A single phenylalanine stands among leucines and isoleucines on one face of the target, a helix-turn-helix protein from Vibrio. The binder is a nanobody, numbered sequentially along its chain, with three variable loops, CDR1 to CDR3. All structures and effects described here come from computational comparison of designs, and none is measured.

Target sequence: MTKKELHIYLMKEIMNTFSLIPKKAKQKEIAKILGISQPRVSELSRPEEFHYKFSIDKLLSLMEILNLQTSMKVLKGNSRKEVRKQIEELRGE

Starting binder, which has no reliably modelled position on the target: EVQLVESGGGLVQAGGSLRLSCVASGIDKFSVYYAWYRQPPGNERDWVATILLELIEYADSVKGRFTVSRDNAKNTLYLQMNSLEPEDTATYYCWDVQRGIWGQGTLVTVSS

Predicted starting complex, target first:
Amino acid sequence: MTKKELHIYLMKEIMNTFSLIPKKAKQKEIAKILGISQPRVSELSRPEEFHYKFSIDKLLSLMEILNLQTSMKVLKGNSRKEVRKQIEELRGE
Amino acid sequence: EVQLVESGGGLVQAGGSLRLSCVASGIDKFSVYYAWYRQPPGNERDWVATILLELIEYADSVKGRFTVSRDNAKNTLYLQMNSLEPEDTATYYCWDVQRGIWGQGTLVTVSS
């Protein structure tokens, strides 16, 4: 998962919360819940265009407001050998 | 295991009031997104109300008569039902929208 993909994923998860209501929440109401401006909500709803305008720290803070939980797994299999090789090459050993 | 348990249903005369409770157990963090649904005898489940943090929405048929609230300290969701009508007769369910979990339901019967 790339940095861009992670931003888009978190933005989508945040906005999906509001699409689960039978009556769609208005952007003004979403803005009040999230403690951000209405234009920022509009940007959140278009992650492909505006992912670069939201830091991971900001996205995690919005997820905390919604009690959304995330687990993350760092996959170190084949890349671990490559990292060690790169470190050894940089040290000249 | 996560469970939702509704209570407070019963028999009440038209014009009366009931307060339903939905207690969430087996959770480490109370969800922010709950709903009330009801199933009239022989019919499908109908949406009654939604609570997402401070955002509360009601079906038109109950607006002004029903009030949803929550007590985060008790992991409990409430439905206050006033001015009950025979058409409100149903099994009432709470739904944890984020976890996708339904309670067992509590029967409300409103007699004329």

## Step 1: Lys29→Gln

Lys29→Gln in CDR1 renders the binder no more or less sticky in the prediction. Removing this charge leaves the binding position unresolved, and lysine is retained.

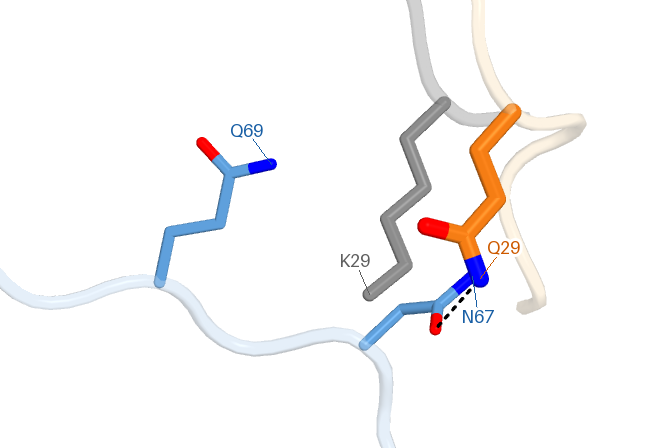
Lys29→Gln with target Asn67 and Gln69, showing the old side chain in gray, the new in orange and target residues in blue. These views use one predicted model apiece and draw its polar contacts as dashes; only those that persist from model to model count as bonds in the text.

## Step 2: Val32→Leu/Leu52→Gln

When introduced together, Val32→Leu/Leu52→Gln impair predicted binding. One enlarges a CDR1 side chain and the other makes a CDR2 position polar, but neither design docks convincingly, so contacts offer no explanation. Both are dropped.

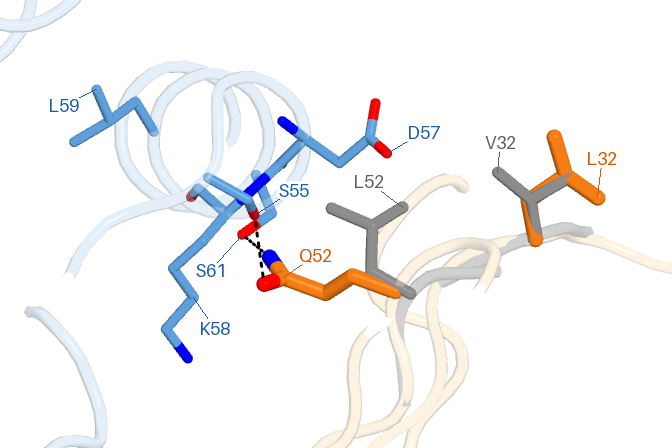
Val32→Leu/Leu52→Gln with target Ser55, Asp57, Lys58, Leu59 and Ser61, the old binder overlaid on the new pose.

## Step 3: Leu52→Met

With Leu52→Met, predicted binding stays put. Methionine is similarly hydrophobic and more flexible, but placement remains uncertain. The starting binder is still the best design so far.

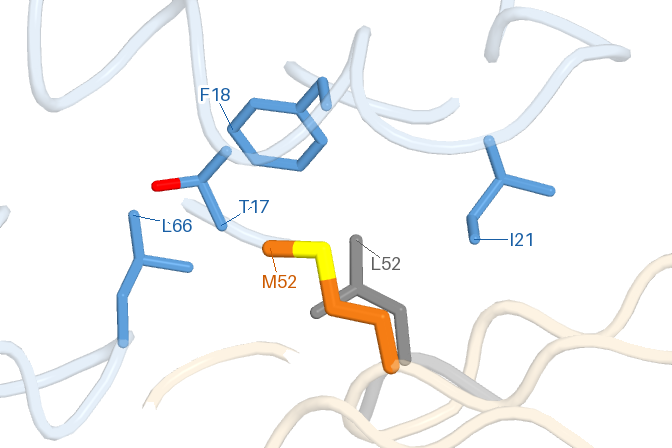
Leu52→Met with target Thr17, Phe18, Ile21 and Leu66.

## Step 4: Glu57→Ile

Glu57→Ile in CDR2 is predicted to make the binder stickier. A defined complex emerges, with Ile57 against target Ile21, Lys23 and Ala25. This largely nonpolar loop probably suits a hydrocarbon side chain better than a carboxylate, which is costly to withdraw from water. The replacement is kept.

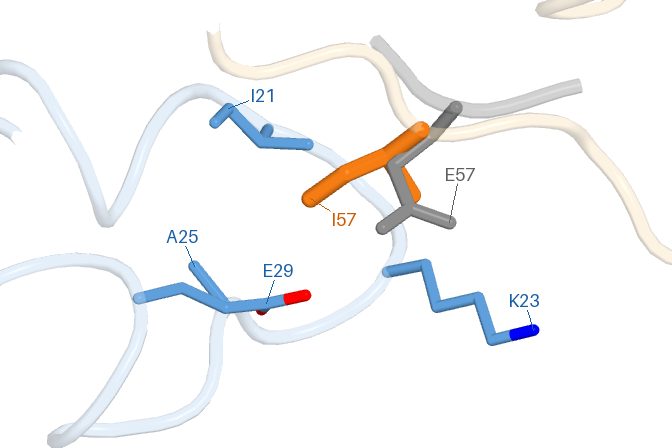
Glu57→Ile with target Ile21, Lys23, Ala25 and Glu29.

## Step 5: Leu52→Pro

Introducing Leu52→Pro severely impairs predicted binding. Leucine rests on target Thr17 and Phe18, whereas the proline variant has no dependable placement. Proline has less reach and restricts the backbone, either of which could disturb CDR2. Leucine stays.

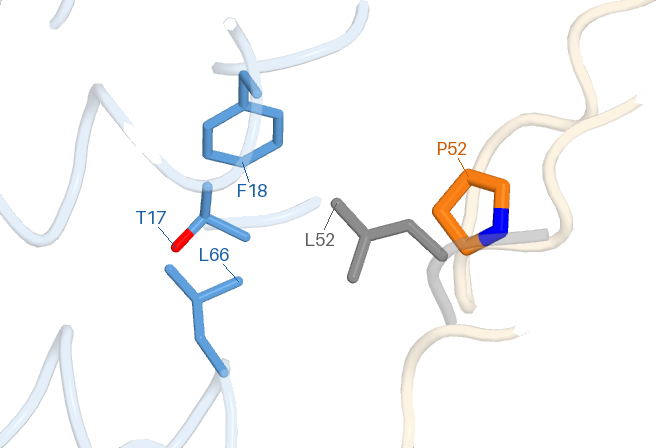
Leu52→Pro overlaid on the earlier pose, with target Thr17, Phe18 and Leu66.

## Step 6: Lys29→Phe/Gln98→Arg

With Lys29→Phe/Gln98→Arg, predicted binding goes up. Lys29 has no consistent contact, and Phe29 only grazes target Asn67. In CDR3, Gln98 touches target Asn67 and hydrogen-bonds to its backbone, while Arg98 bonds to the backbone of Leu66 and lies against Leu68. Arginine's long stem and donor-rich tip plausibly suit this helix end, although the two effects cannot be separated. Both carry forward.

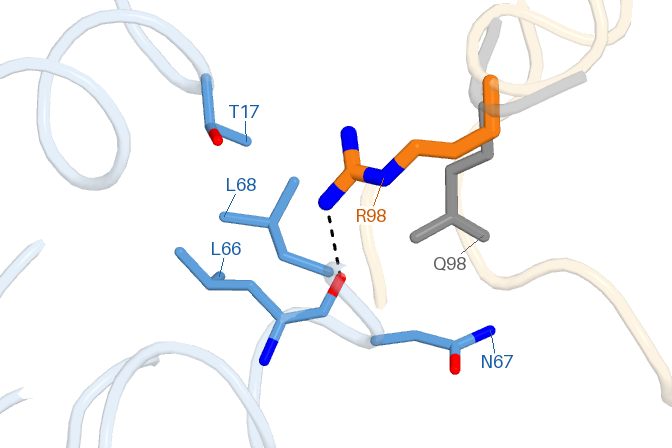
Gln98→Arg with target Thr17, Leu66, Asn67 and Leu68.

## Step 7: Tyr33→Phe/Val97→Leu

Tyr33→Phe/Val97→Leu renders the binder far less sticky in the model. In CDR1, Phe33 keeps tyrosine's packing with target Thr17, Leu20 and Ile21 but loses its hydrogen bond to the Thr17 backbone. In CDR3, Leu97 meets target Leu20 more fully than valine does. Binder Val32 gains contact with target Leu66, while binder Leu53 leaves target Ile65. This suggests a shifted fit, attributable to neither replacement individually. Both are discarded.

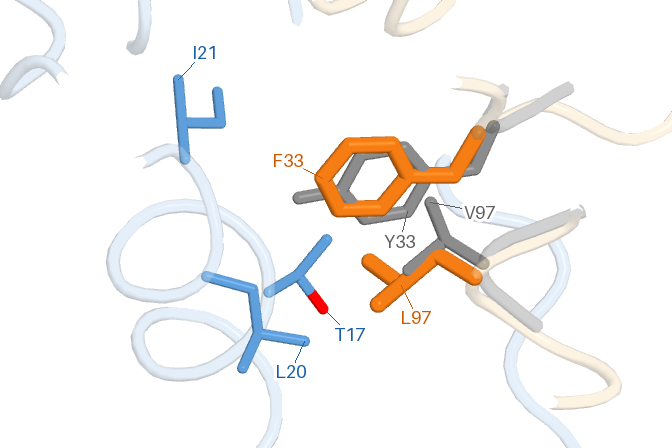
Tyr33→Phe/Val97→Leu with target Thr17, Leu20 and Ile21.

## Step 8: Leu53→Phe

When introduced into CDR2, Leu53→Phe greatly impairs predicted binding. Leucine nestles against target Ile33 and Ile65, whereas the variant cannot be placed with confidence. A rigid ring may be too broad for this spot, and leucine is retained.

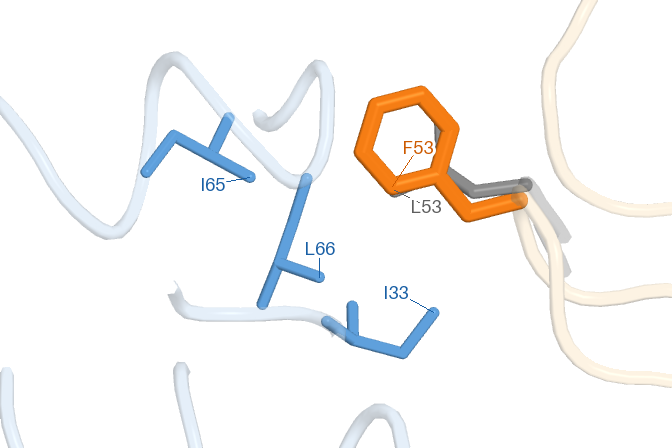
Leu53→Phe overlaid on the earlier pose, with target Ile33, Ile65 and Leu66.

## Step 9: Ile56→Leu/Arg98→Leu

With Ile56→Leu/Arg98→Leu, predicted binding goes down. Neither side chain at CDR2 position 56 makes lasting target contact. Leu98 preserves packing with target Leu68 but loses the hydrogen bond to the Leu66 backbone, while binder Phe29 settles against target Asn67. The lost bond is a plausible cause, though the paired change leaves this unproven. Neither is kept.

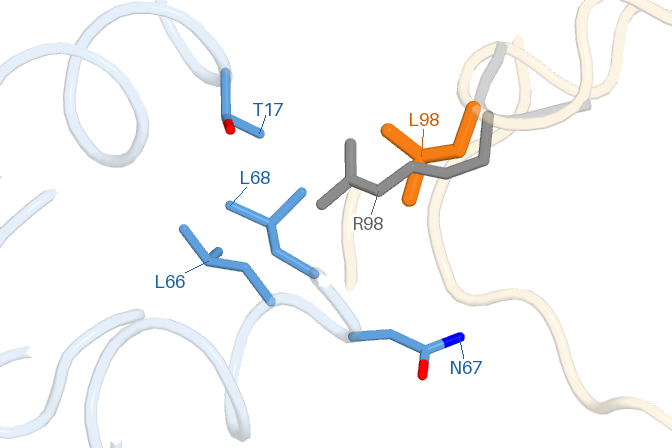
Arg98→Leu with target Thr17, Leu66, Asn67 and Leu68.

## Step 10: Leu53→Trp

Leu53→Trp is predicted to make the binder much less sticky. Leucine's packing with target Ile33 and Ile65 gives way to an unresolved complex. A second aromatic side chain faring poorly suggests limited room here, and leucine remains.

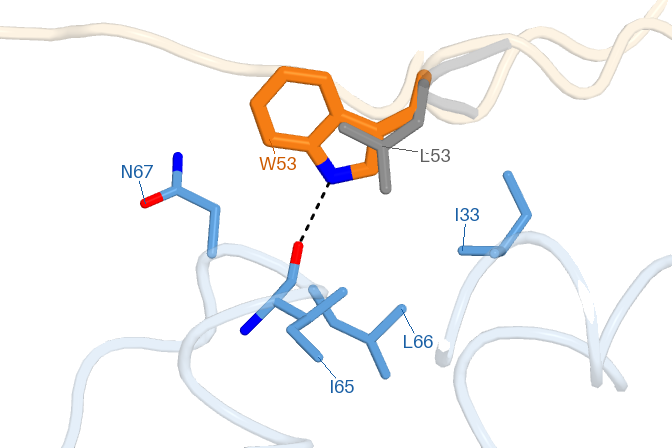
Leu53→Trp with target Ile33, Ile65, Leu66 and Asn67.

## Step 11: Leu55→Val

Introducing Leu55→Val into CDR2 sharply impairs predicted binding. Leucine spans target Phe18, Glu29 and Ile33, and the variant has no settled position. Valine, shorter and branched beside the backbone, probably cannot cover the same surface. It is rejected.

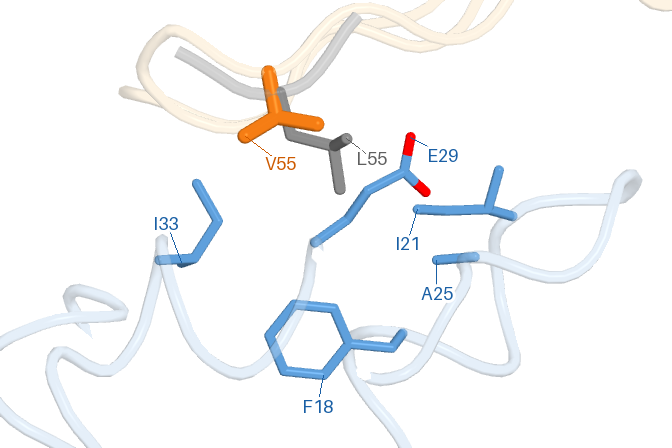
Leu55→Val overlaid on the earlier pose, with target Phe18, Ile21, Ala25, Glu29 and Ile33.

## Step 12: Tyr33→Lys

With Tyr33→Lys, predicted binding drops steeply. Tyrosine covers target Thr17, Leu20 and Ile21 and bonds to the Thr17 backbone, while the lysine variant docks unreliably. A charge is probably unwelcome against this mostly nonpolar patch, and lysine is not adopted.

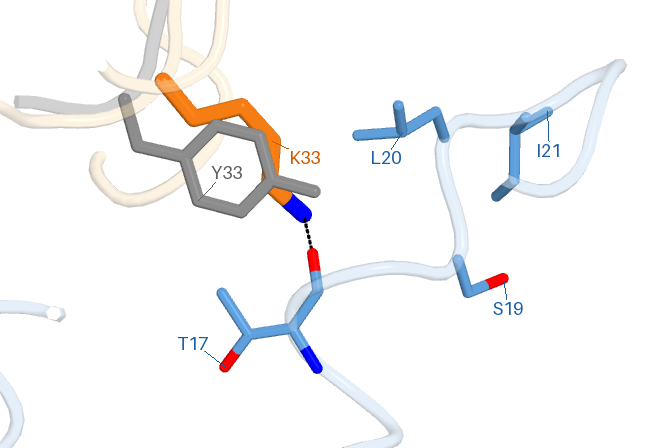
Tyr33→Lys with target Thr17, Ser19, Leu20 and Ile21.

## Step 13: Leu55→Asp

Leu55→Asp renders the binder far less sticky in the prediction, and no clear complex forms. Aspartate would offer little packing to target Phe18 and Ile33 and could repel target Glu29. As with valine, the result suggests a need for leucine's hydrophobic reach, so leucine stays.

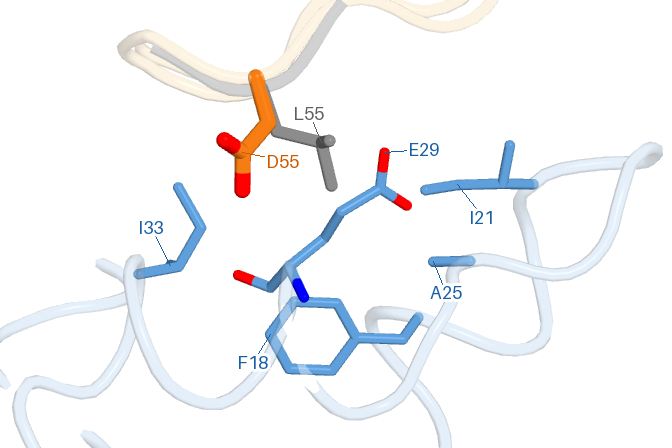
Leu55→Asp overlaid on the earlier pose, with target Phe18, Ile21, Ala25, Glu29 and Ile33.

## Step 14: Arg98→Thr

When introduced alone, Arg98→Thr impairs predicted binding. Threonine merely brushes target Asn67, losing both the Leu66 backbone bond and the Leu68 packing. New contact between binder Val32 and target Leu66 apparently does not compensate. Threonine seems too short, and arginine is retained.

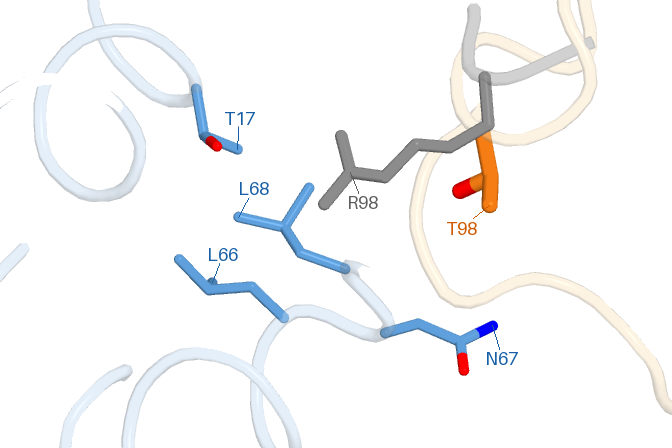
Arg98→Thr with target Thr17, Leu66, Asn67 and Leu68.

## Step 15: Tyr33→Ile

With Tyr33→Ile, predicted binding goes up. Isoleucine touches only target Leu20, giving up the hydrogen bond and the packing with Thr17 and Ile21, while binder Leu52 now reaches target Ile21. A compact hydrophobic residue may let CDR2 seat more closely. The bond is evidently dispensable, so its loss is not a sufficient explanation for step 7. This becomes the best design so far.

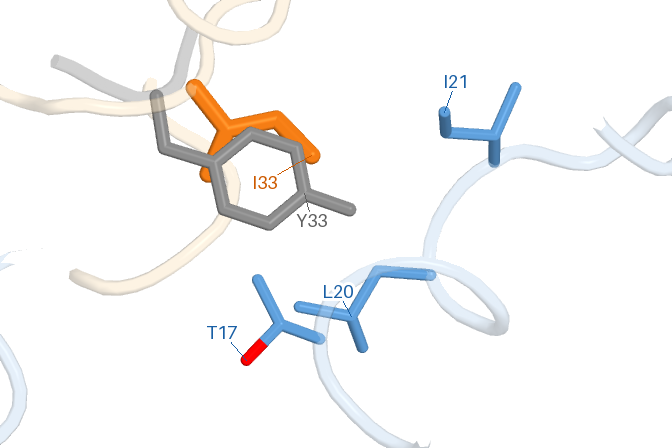
Tyr33→Ile with target Thr17, Leu20 and Ile21.

## Step 16: Leu52→Phe

Leu52→Phe is predicted to make the binder much less sticky. Leucine fits against target Thr17, Phe18 and Ile21, whereas the variant loses its defined placement, possibly through crowding by the ring. Leucine is kept.

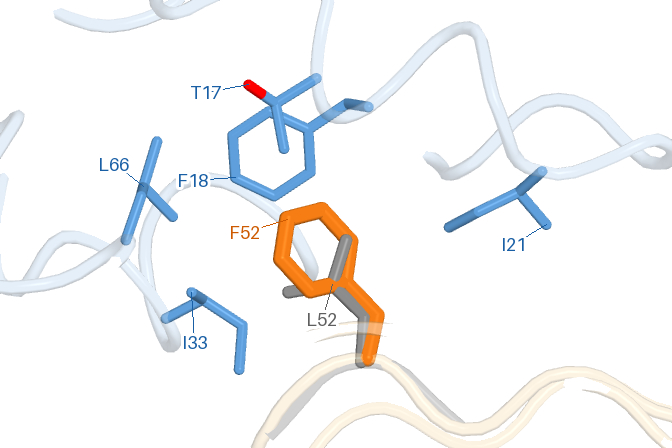
Leu52→Phe with target Thr17, Phe18, Ile21, Ile33 and Leu66.

## The resulting design

The best design overall comes from step 15 and carries Lys29→Phe/Tyr33→Ile/Glu57→Ile/Gln98→Arg. It is predicted to bind far better than the starting binder, and its interface is modelled with moderate confidence.

Final sequence: EVQLVESGGGLVQAGGSLRLSCVASGIDFFSVIYAWYRQPPGNERDWVATILLELIIYADSVKGRFTVSRDNAKNTLYLQMNSLEPEDTATYYCWDVRRGIWGQGTLVTVSS

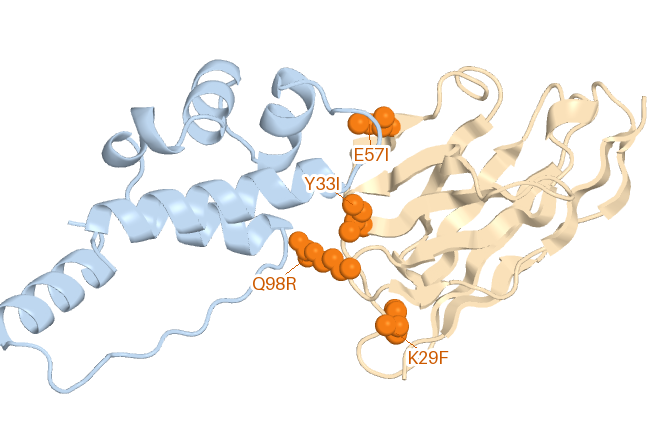
The final complex, with the target in pale blue, the binder in pale orange and the replaced side chains as orange spheres.

## What the target favors

The predictions favor closely fitted aliphatic side chains, chiefly from CDR2. Binder Leu52 covers target Thr17, Phe18 and Ile21, Leu53 meets Ile33 and Ile65, Leu55 meets Glu29 and Ile33, and Ile57 lies along the loop at Ile21, Lys23 and Ala25. Binder Ile33 and Val97 share target Leu20.

At binder position 98, the models prefer a long hydrogen-bond donor: arginine finally engages the backbone of target Leu66 and Asn67 while resting on Leu68. In the framework, Trp47 contacts target Pro22 and Lys23, and Asp60 forms a salt bridge with Lys23, which also lies near the like charge of binder Lys63. These framework positions are untested.

The predictions disfavor aromatic rings at binder positions 52 and 53, proline at 52, shorter side chains at 55, threonine at 98, and the charges tried at 33, 55 and 57. Hydrophobicity alone appears insufficient, as each side chain must also match the size and shape of its place on the target.